Student: The target is a DUF2849 domain-containing protein from Neokomagataea, or possibly one domain of it: MKRALRVGAGEGVVITANRLLDGAIVWLAADDIWLTRMQRANVFEPEAAVERVSALQSRAQSDGVVGIYEIAVRPEETGPMPVTMRERIRAFGPTVHPQFAYTAQEGVGA

The starting binder is an antibody Fv: VH: EVQLVQSGRGLVRPGGSLRLSCAASGFTFSDYAMSWVRQGPGMGLEWVSTISTSGRDIYYVDSVKGRFTISRDNSKDTLFLHMTSLRAEDTAVYYCAKNLFLNSPFQAFGSWGQGTLVTVSS VL: DIVMTQSPSTLSASVGDRVTITCRASQSIGNDLAWYQQKPGKAPKLLMYKASTLHTGVPSRFSGSGSGTEFTLTISSLQTDDFATYYCQKISWKNPTFGPGTKVEIK

A model of the two together, with the target as the first chain:
């Protein structure tokens, strides 16, 4: 299985998907739960993520997620930052007000 | 304010065992990887071990593998280092350290405990 | 494995001097470098990370530069509080590596 993701020096990986029930964008947290908030995503070293994604595919139905894939991030004090603009927009919404999108996603059941 | 308060100290003979602890406060302990870094007498700093936020991923410097066990109790905000088969070269001040980066094992050390002297001597 | 070196090993300086400490990595590490200050009998303190980003509470007289294999820490006007040992560290996923340290002493 080929890995399409390029990961540069000092970059890590987070794992993301869409929740089947409502289509919400979710990220895998450290305790193997899916959360709607990018800042809570567990950051993996690049090599560790490959097997993790494979294992998560077998759990996708029971976890209620679709489209599991990995993205490159830079670790930051405040949480991981996606390397590409496409993934920044997916995580935080349009570039002007990411904090507003962040606040809206933090509720119970998200 | 972030505080890391270390307990445990030891004078042990070679082959002995010792357990260090580090009590954390002032931050959400379960959001950060935690590490031990040691410094021998008159020596520089040496990373020893890191444990991920959940405890799932654990890393050691080669010289302590099989002898040292890092662990954490997130319900008590406490980090531990269990040391066995101690050798003279393990003599050092041991620091616990909070990782700088949220939810990441990418290792830079943002906050440090006060240090615990471990002496391994006949 | 990446080896970190520092120069000089010891530096004598007076209050008010501009002080520069160099750290070198045996292979490129991008900007994945941290600097620490340690005073005798005390734990290290993080000064900066990502080569040049000052940690909270660090005075602006400290600055960092460099990328790839060569990095510098500069103190623009040395204060009495700055006499200490300074360590660089490769920020890493598996095996963080410290430089051997540079001691800054009063002249």
């Amino acid at each position: 299985m080929k890995r399409a993701l390029r990961v540069g020096a000092g970059e890590g990986v987070v794992i993301t998907a869409n929740r089947l029930l409502d289509g919400a964008i979710v990220w895998l947290a450290a305790d193997d739960i899916w959360l709607t908030r990018m800042q809570r995503a567990n950051v993996f070293e690049p090599e560790a993520a490959v097997e993790r994604v494979s294992a998560l595919q077998s759990r996708a139905q029971s976890d209620g997620v679709v489209g599991i894939y990995e993205i490159a991030v830079r670790p930051e004090e405040t949480g991981p930052m996606p390397v590409t603009m496409r993934e920044r927009i997916r995580a935080f919404g349009p570039t002007v007000h990411p904090q507003f999108a962040y606040t809206a996603q933090e509720g119970v059941g998200a | 304010e972030v505080q890391l308060v270390q307990s445990g100290r030891g004078l042990v003979r070679p082959g002995g065992s010792l357990r260090l602890s580090c009590a954390a406060s002032g931050f959400t302990f379960s959001d950060y990887a935690m590490s031990w870094v040691r410094q021998g007498p008159g020596m520089g700093l040496e990373w020893v071990s890191t444990i991920s936020t959940s405890g799932r991923d654990i890393y050691y410097v080669d010289s302590v593998k099989g002898r040292f066990t890092i662990s954490r109790d997130n319900s008590k905000d406490t980090l531990f280092l269990h040391m066995t088969s101690l050798r003279a070269e393990d003599t050092a001040v041991y620091y616990c350290a909070k990782n700088l980066f949220l939810n990441s094992p990418f290792q830079a050390f943002g906050s440090w405990g006060q240090g615990t002297l471990v002496t391994v001597s006949s | 494995d990446i080896v970190m070196t520092q120069s000089p090993s010891t530096l004598s300086a007076s209050v008010g001097d501009r002080v520069t400490i160099t750290c070198r990595a045996s292979q490129s590490i991008g900007n994945d470098l941290a600097w620490y200050q340690q005073k005798p009998g005390k734990a290290p303190k993080l000064l900066m990370y990502k080569a040049s980003t000052l940690h909270t509470g660090v005075p602006s007289r400290f600055s960092g530069s460099g990328s790839g294999t060569e990095f510098t820490l500069t103190i623009s006007s040395l204060q009495t509080d700055d006499f200490a040992t300074y360590y660089c560290q490769k920020i890493s996923w598996k095996n963080p590596t410290f430089g051997p340290g540079t001691k800054v002493e009063i002249k």

Where does it sit?

Tutor: On a largely acidic surface spanning target A9–G12, Q39–A48 and R74–G79. Numbering runs sequentially along each chain, rather than by an antibody scheme. All structures and binding effects here are computed, not measured.

Student: What does heavy-chain R56D/P105W do?

Tutor: The modelled interface deteriorates. Heavy-chain D56 escapes the arginine's like-charge pairing with target R52 but gives up its salt bridge to target D32. Heavy-chain W105 adds packing on target F44 alongside V43, apparently without compensating.

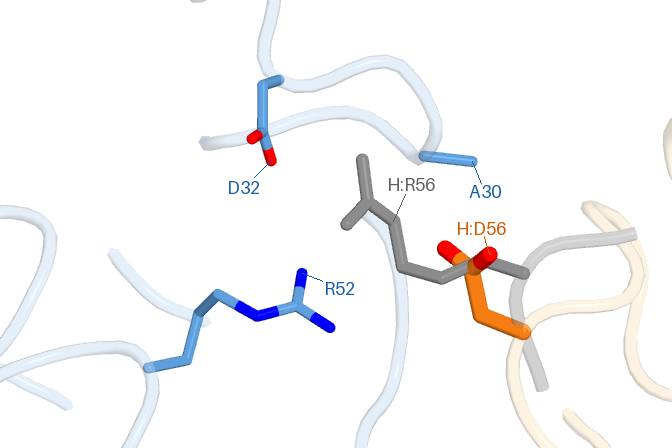
Heavy-chain R56D near target A30, D32 and R52, with the old side chain gray, the new one orange and target residues blue. Each close-up shows one of several predicted models, with close polar atoms joined by dashes; only those that persist from model to model count as bonds in the text.

Student: And heavy-chain D31Y/Y32L/F101I/L102F?

Tutor: A large predicted loss, with no reliable placement on the target. Originally, heavy-chain D31 pairs with target R40, heavy-chain F101 covers target P75 and E76, and heavy-chain L102 lies against target T78 and G79. Losing that charge or reshaping the packing could be responsible.

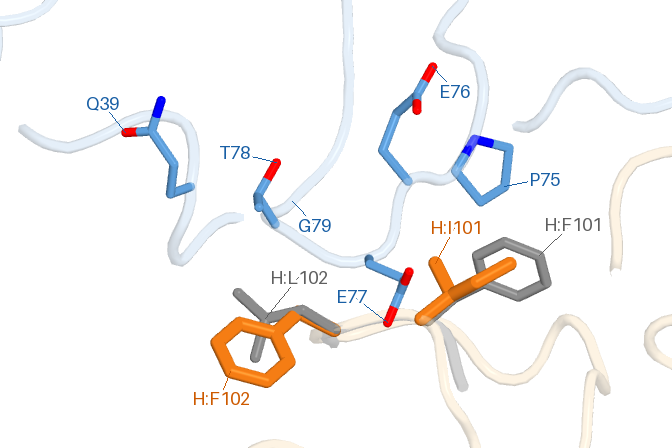
Heavy-chain F101I/L102F overlaid on the parent pose, near target Q39 and P75–G79.

Student: What about heavy-chain N103I/S104K?

Tutor: It ranks far lower, and its position is uncertain. Isoleucine's side chain cannot reproduce heavy-chain N103's hydrogen bond to the target Q39 backbone, and lysine may crowd the spot where heavy-chain S104 grazes target P75.

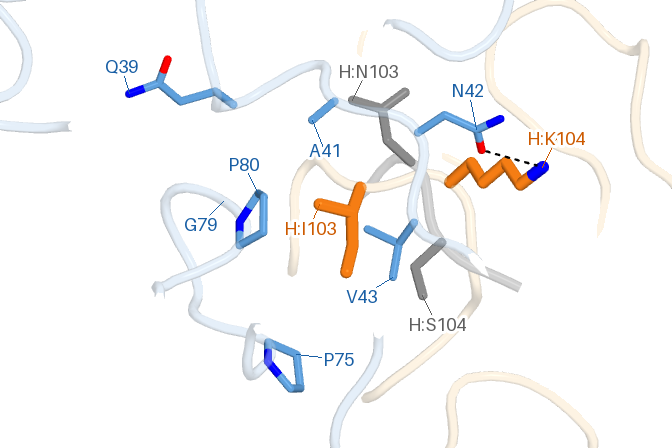
Heavy-chain N103I/S104K near target Q39, V43 and P75.

Student: How does heavy-chain L100Y/F101D fare?

Tutor: It is a much poorer predicted binder, without a dependable pose. The original pair packs along target P75–E77. Aspartate removes a ring and would put negative charge near two glutamates, a plausible cause.

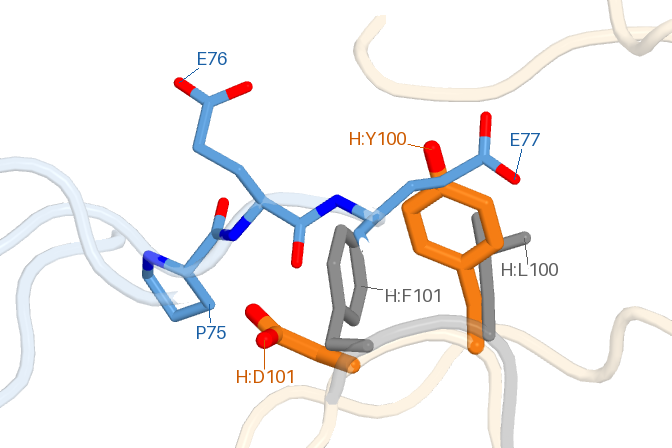
Heavy-chain L100Y/F101D overlaid on the parent pose, near target P75, E76 and E77.

Student: Suppose heavy-chain F101D comes with light-chain W93M?

Tutor: The design ranks far lower and finds no convincing orientation. Besides heavy-chain F101, it loses the broad light-chain ring resting on target G12 and V43–E45. The recurring aspartate is suspect, though never tested alone.

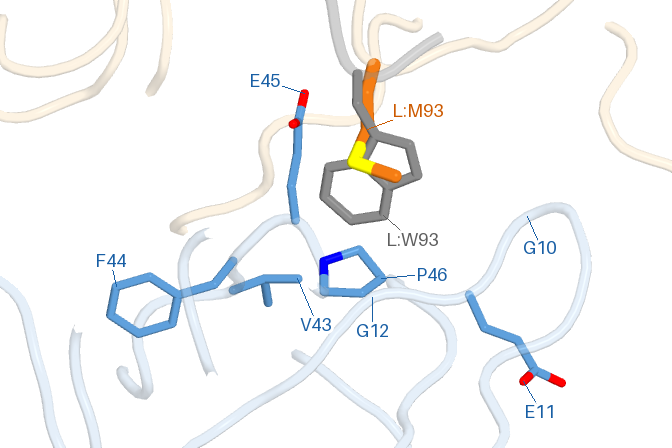
Light-chain W93M near target G12 and V43–E45.

Student: And heavy-chain F101Y with light-chain W93F?

Tutor: The modelled interface improves, making this the parent sequence. Heavy-chain Y101 still covers target P75 and E76. Light-chain F93 keeps target G12, V43 and E45, trading F44 for E11 and P75. Staying aromatic seems to preserve the packing, but either replacement could supply the gain.

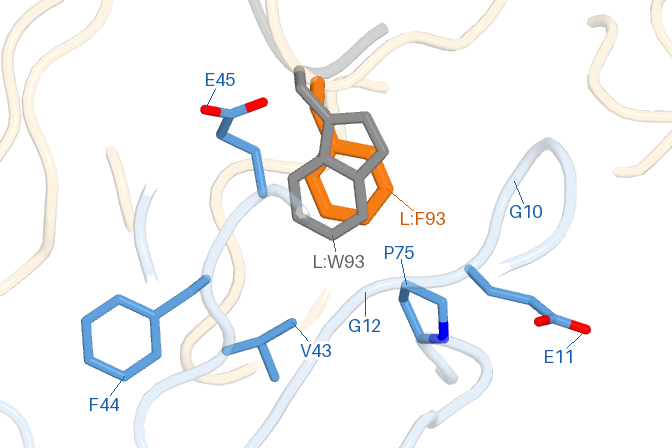
Light-chain W93F near target E11, G12, V43–E45 and P75.

Student: What follows from light-chain Y49G/F93D?

Tutor: This step is predicted to be strongly deleterious. Glycine loses the tyrosine's packing and hydrogen bond with target E77. Light-chain D93 swaps broad ring contact for a likely repulsion with target E45, and light-chain salt bridges to target R74 and E47 disappear.

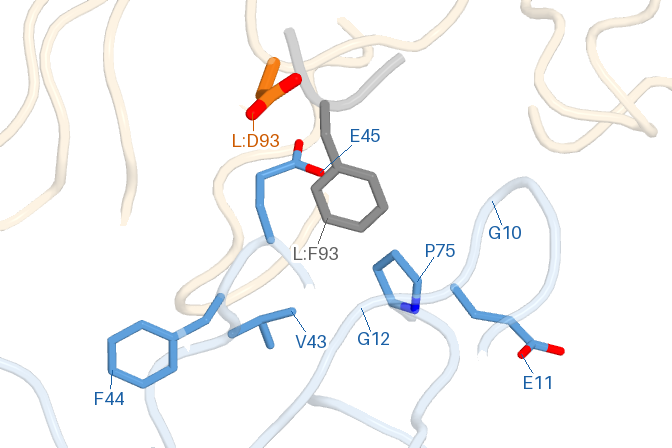
Light-chain F93D near target E11, G12, V43 and E45.

Student: What about heavy-chain Y101N/L102N?

Tutor: It ranks far lower, with no trustworthy pose. Small polar amides probably cannot replace the ring on target P75 and E76 or the leucine against target Q39, T78 and G79.

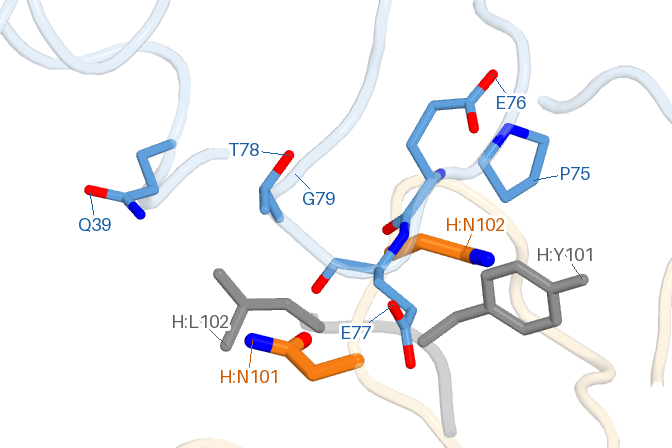
Heavy-chain Y101N/L102N overlaid on the parent pose, near target Q39 and P75–G79.

Student: And light-chain N31D/D32A?

Tutor: A predicted gain, and both enter the parent sequence. Surprisingly, a hydrogen bond and a salt bridge to target R74 give way to glancing contacts: light-chain D31 with that arginine, light-chain A32 with target G10. Heavy-chain F106 gains packing on target E11 and G12, but the contacts do not clearly explain the result.

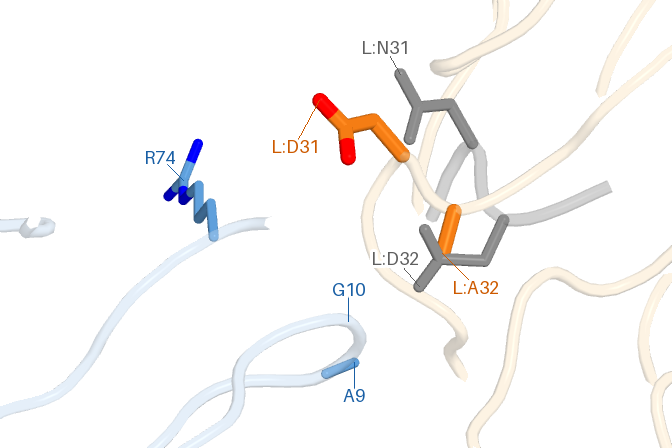
Light-chain N31D/D32A near target A9, G10 and R74.

Student: How about heavy-chain L102E with light-chain S28Y/Y49K/F93P?

Tutor: The modelled interface deteriorates sharply, leaving the placement unresolved. The step removes the leucine's packing, light-chain Y49's hydrogen bond to target E77 and the ring on target V43–E45. Light-chain S28 only brushes target A9 beforehand. No single cause can be separated.

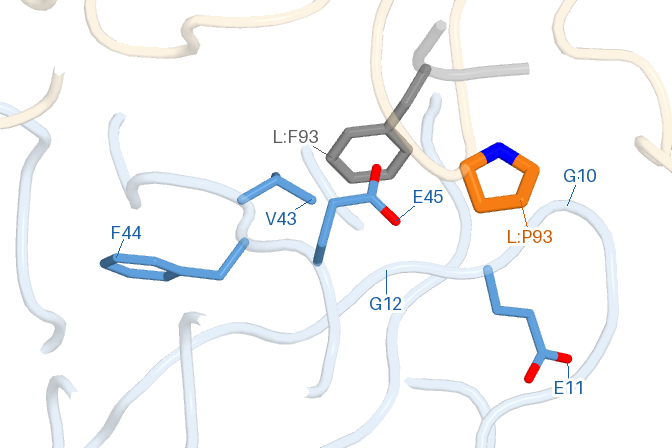
Light-chain F93P near target G12 and V43–E45.

Student: What does heavy-chain Y101F/F106L do?

Tutor: It is a poorer predicted binder. Heavy-chain F101 keeps the tyrosine's packing partners but lacks its hydroxyl. The smaller heavy-chain L106 holds target G10 and P75 while releasing E11 and G12. Either might matter.

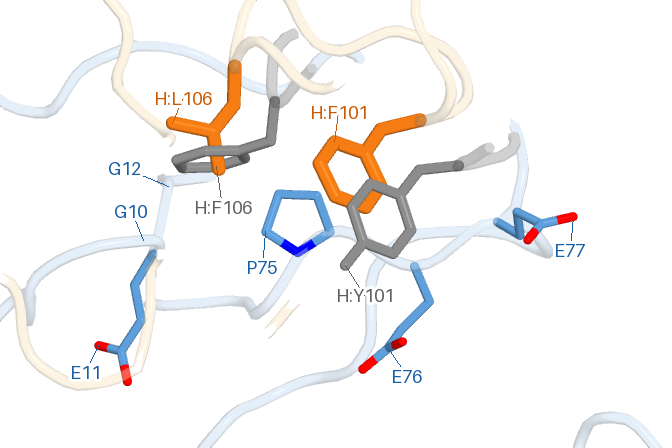
Heavy-chain Y101F/F106L near target G10–G12, P75 and E76.

Student: And heavy-chain F106L/Q107N/F109W with light-chain H55Y?

Tutor: This ranks higher and becomes the parent sequence. Heavy-chain L106 again releases target E11 and G12, so those contacts look dispensable. Heavy-chain N107 and W109 make no lasting target contact, and light-chain Y55 just reaches target E77. Heavy-chain N103 gains a backbone hydrogen bond with target V43, and heavy-chain S104 packs on target V43 and P75. The loop may sit better, though similar shifts accompany the previous step's loss.

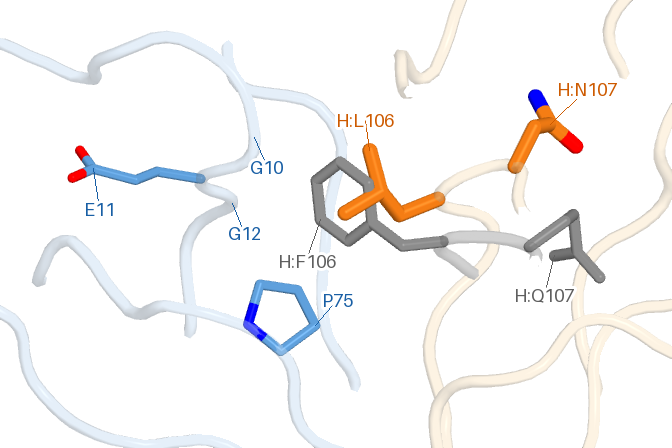
Heavy-chain F106L/Q107N near target G10–G12 and P75.

Student: What about heavy-chain Y59R/L102K?

Tutor: A large predicted loss. Heavy-chain R59 turns packing on target E45 into a salt bridge, but light-chain K94 loses its own bridge there, as does heavy-chain D31 with target R40. Heavy-chain K102 forfeits the leucine's packing and backbone hydrogen bond to target E76. Positive charge seems no substitute for fit.

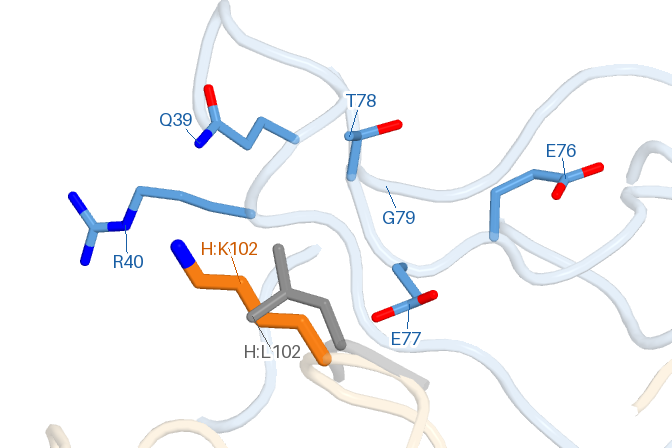
Heavy-chain L102K near target Q39 and E76–G79.

Student: And heavy-chain R56G/Y101F/L106F with light-chain D31N?

Tutor: The design ranks lower. Both phenylalanines keep their predecessors' contacts, but two salt bridges vanish: heavy-chain R56 with target D32, and light-chain D31 with target R74, which is formed in this parent sequence. Those lost pairs are a reasonable explanation.

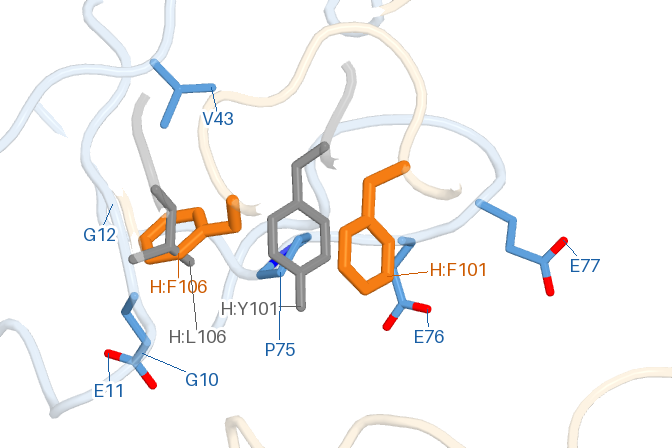
Heavy-chain Y101F/L106F near target G10, P75 and E76.

Student: How does heavy-chain Y59V/S104N fare?

Tutor: It is predicted to be deleterious. Valine loses the tyrosine's contact with target E45, and asparagine retains target V43 but not P75. The neighbouring heavy-chain residues also lose contacts with target E76 and E77, suggesting the larger side chain displaces the loop.

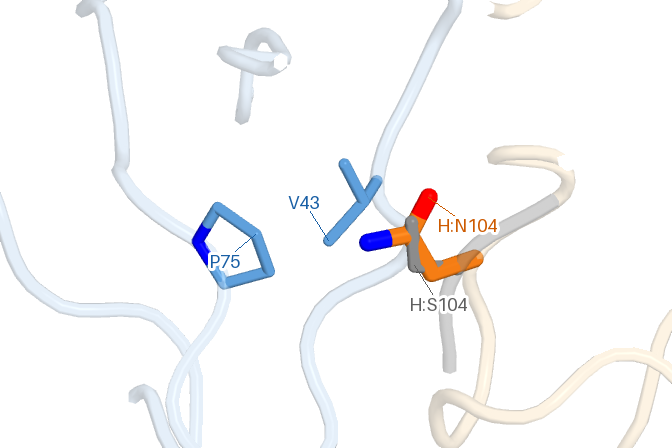
Heavy-chain S104N near target V43 and P75.

Student: And heavy-chain D57P/L100W/S104G with light-chain Y55F?

Tutor: The modelled interface deteriorates greatly. Heavy-chain W100 still packs on target E77, but heavy-chain G104 loses the serine's packing, and heavy-chain P57 and light-chain F55 lose faint contacts. Heavy-chain R56's salt bridge and heavy-chain L102's backbone hydrogen bond also go. Proline and glycine may alter the loops' shapes.

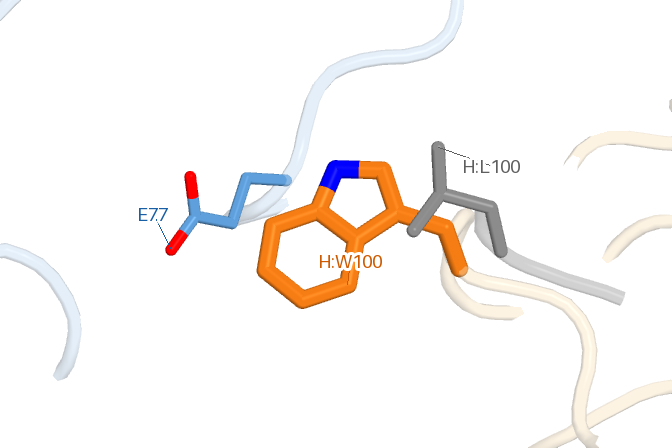
Heavy-chain L100W beside target E77.

Student: Which design is best overall?

Tutor: The one carrying heavy-chain F101Y/F106L/Q107N/F109W and light-chain N31D/D32A/H55Y/W93F. It is a far better predicted binder than the start, with a confidently modelled interface: VH: EVQLVQSGRGLVRPGGSLRLSCAASGFTFSDYAMSWVRQGPGMGLEWVSTISTSGRDIYYVDSVKGRFTISRDNSKDTLFLHMTSLRAEDTAVYYCAKNLYLNSPLNAWGSWGQGTLVTVSS VL: DIVMTQSPSTLSASVGDRVTITCRASQSIGDALAWYQQKPGKAPKLLMYKASTLYTGVPSRFSGSGSGTEFTLTISSLQTDDFATYYCQKISFKNPTFGPGTKVEIK

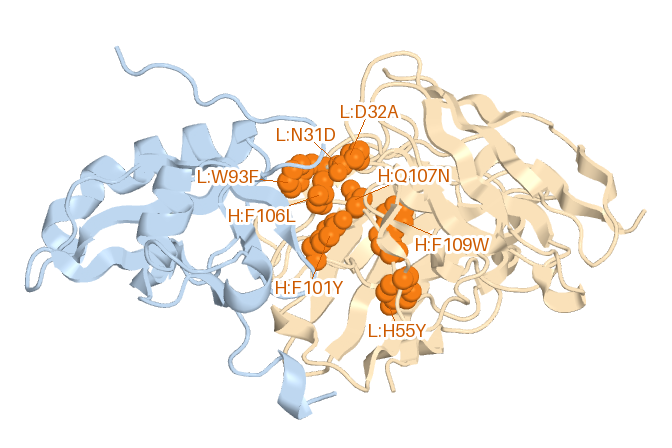
The final complex, with the target pale blue, the binder pale orange and side chains differing from the start as orange spheres.

Student: So what does this target want?

Tutor: The predictions favor a closely fitting heavy-chain CDR3: L100 on target E77, an aromatic residue at 101, probably tyrosine, over target P75 and E76, and L102 against target Q39, T78 and G79. Heavy-chain N103 supplies hydrogen bonds, with small S104 and hydrophobic L106 meeting target P75. Rings at heavy-chain Y59 and light-chain F93 cover target E45, while light-chain Y49 engages target E77.

They also favor matched charges: heavy-chain D31 with target R40, heavy-chain R56 with target D32, and light-chain D31, K50 and K94 with target R74, E76 and E45/E47 respectively. Avoid aspartate at heavy-chain 101 or light-chain 93, polar or bulkier residues at heavy-chain 102, and resizing heavy-chain S104. Since every step combines replacements, these preferences remain inferences.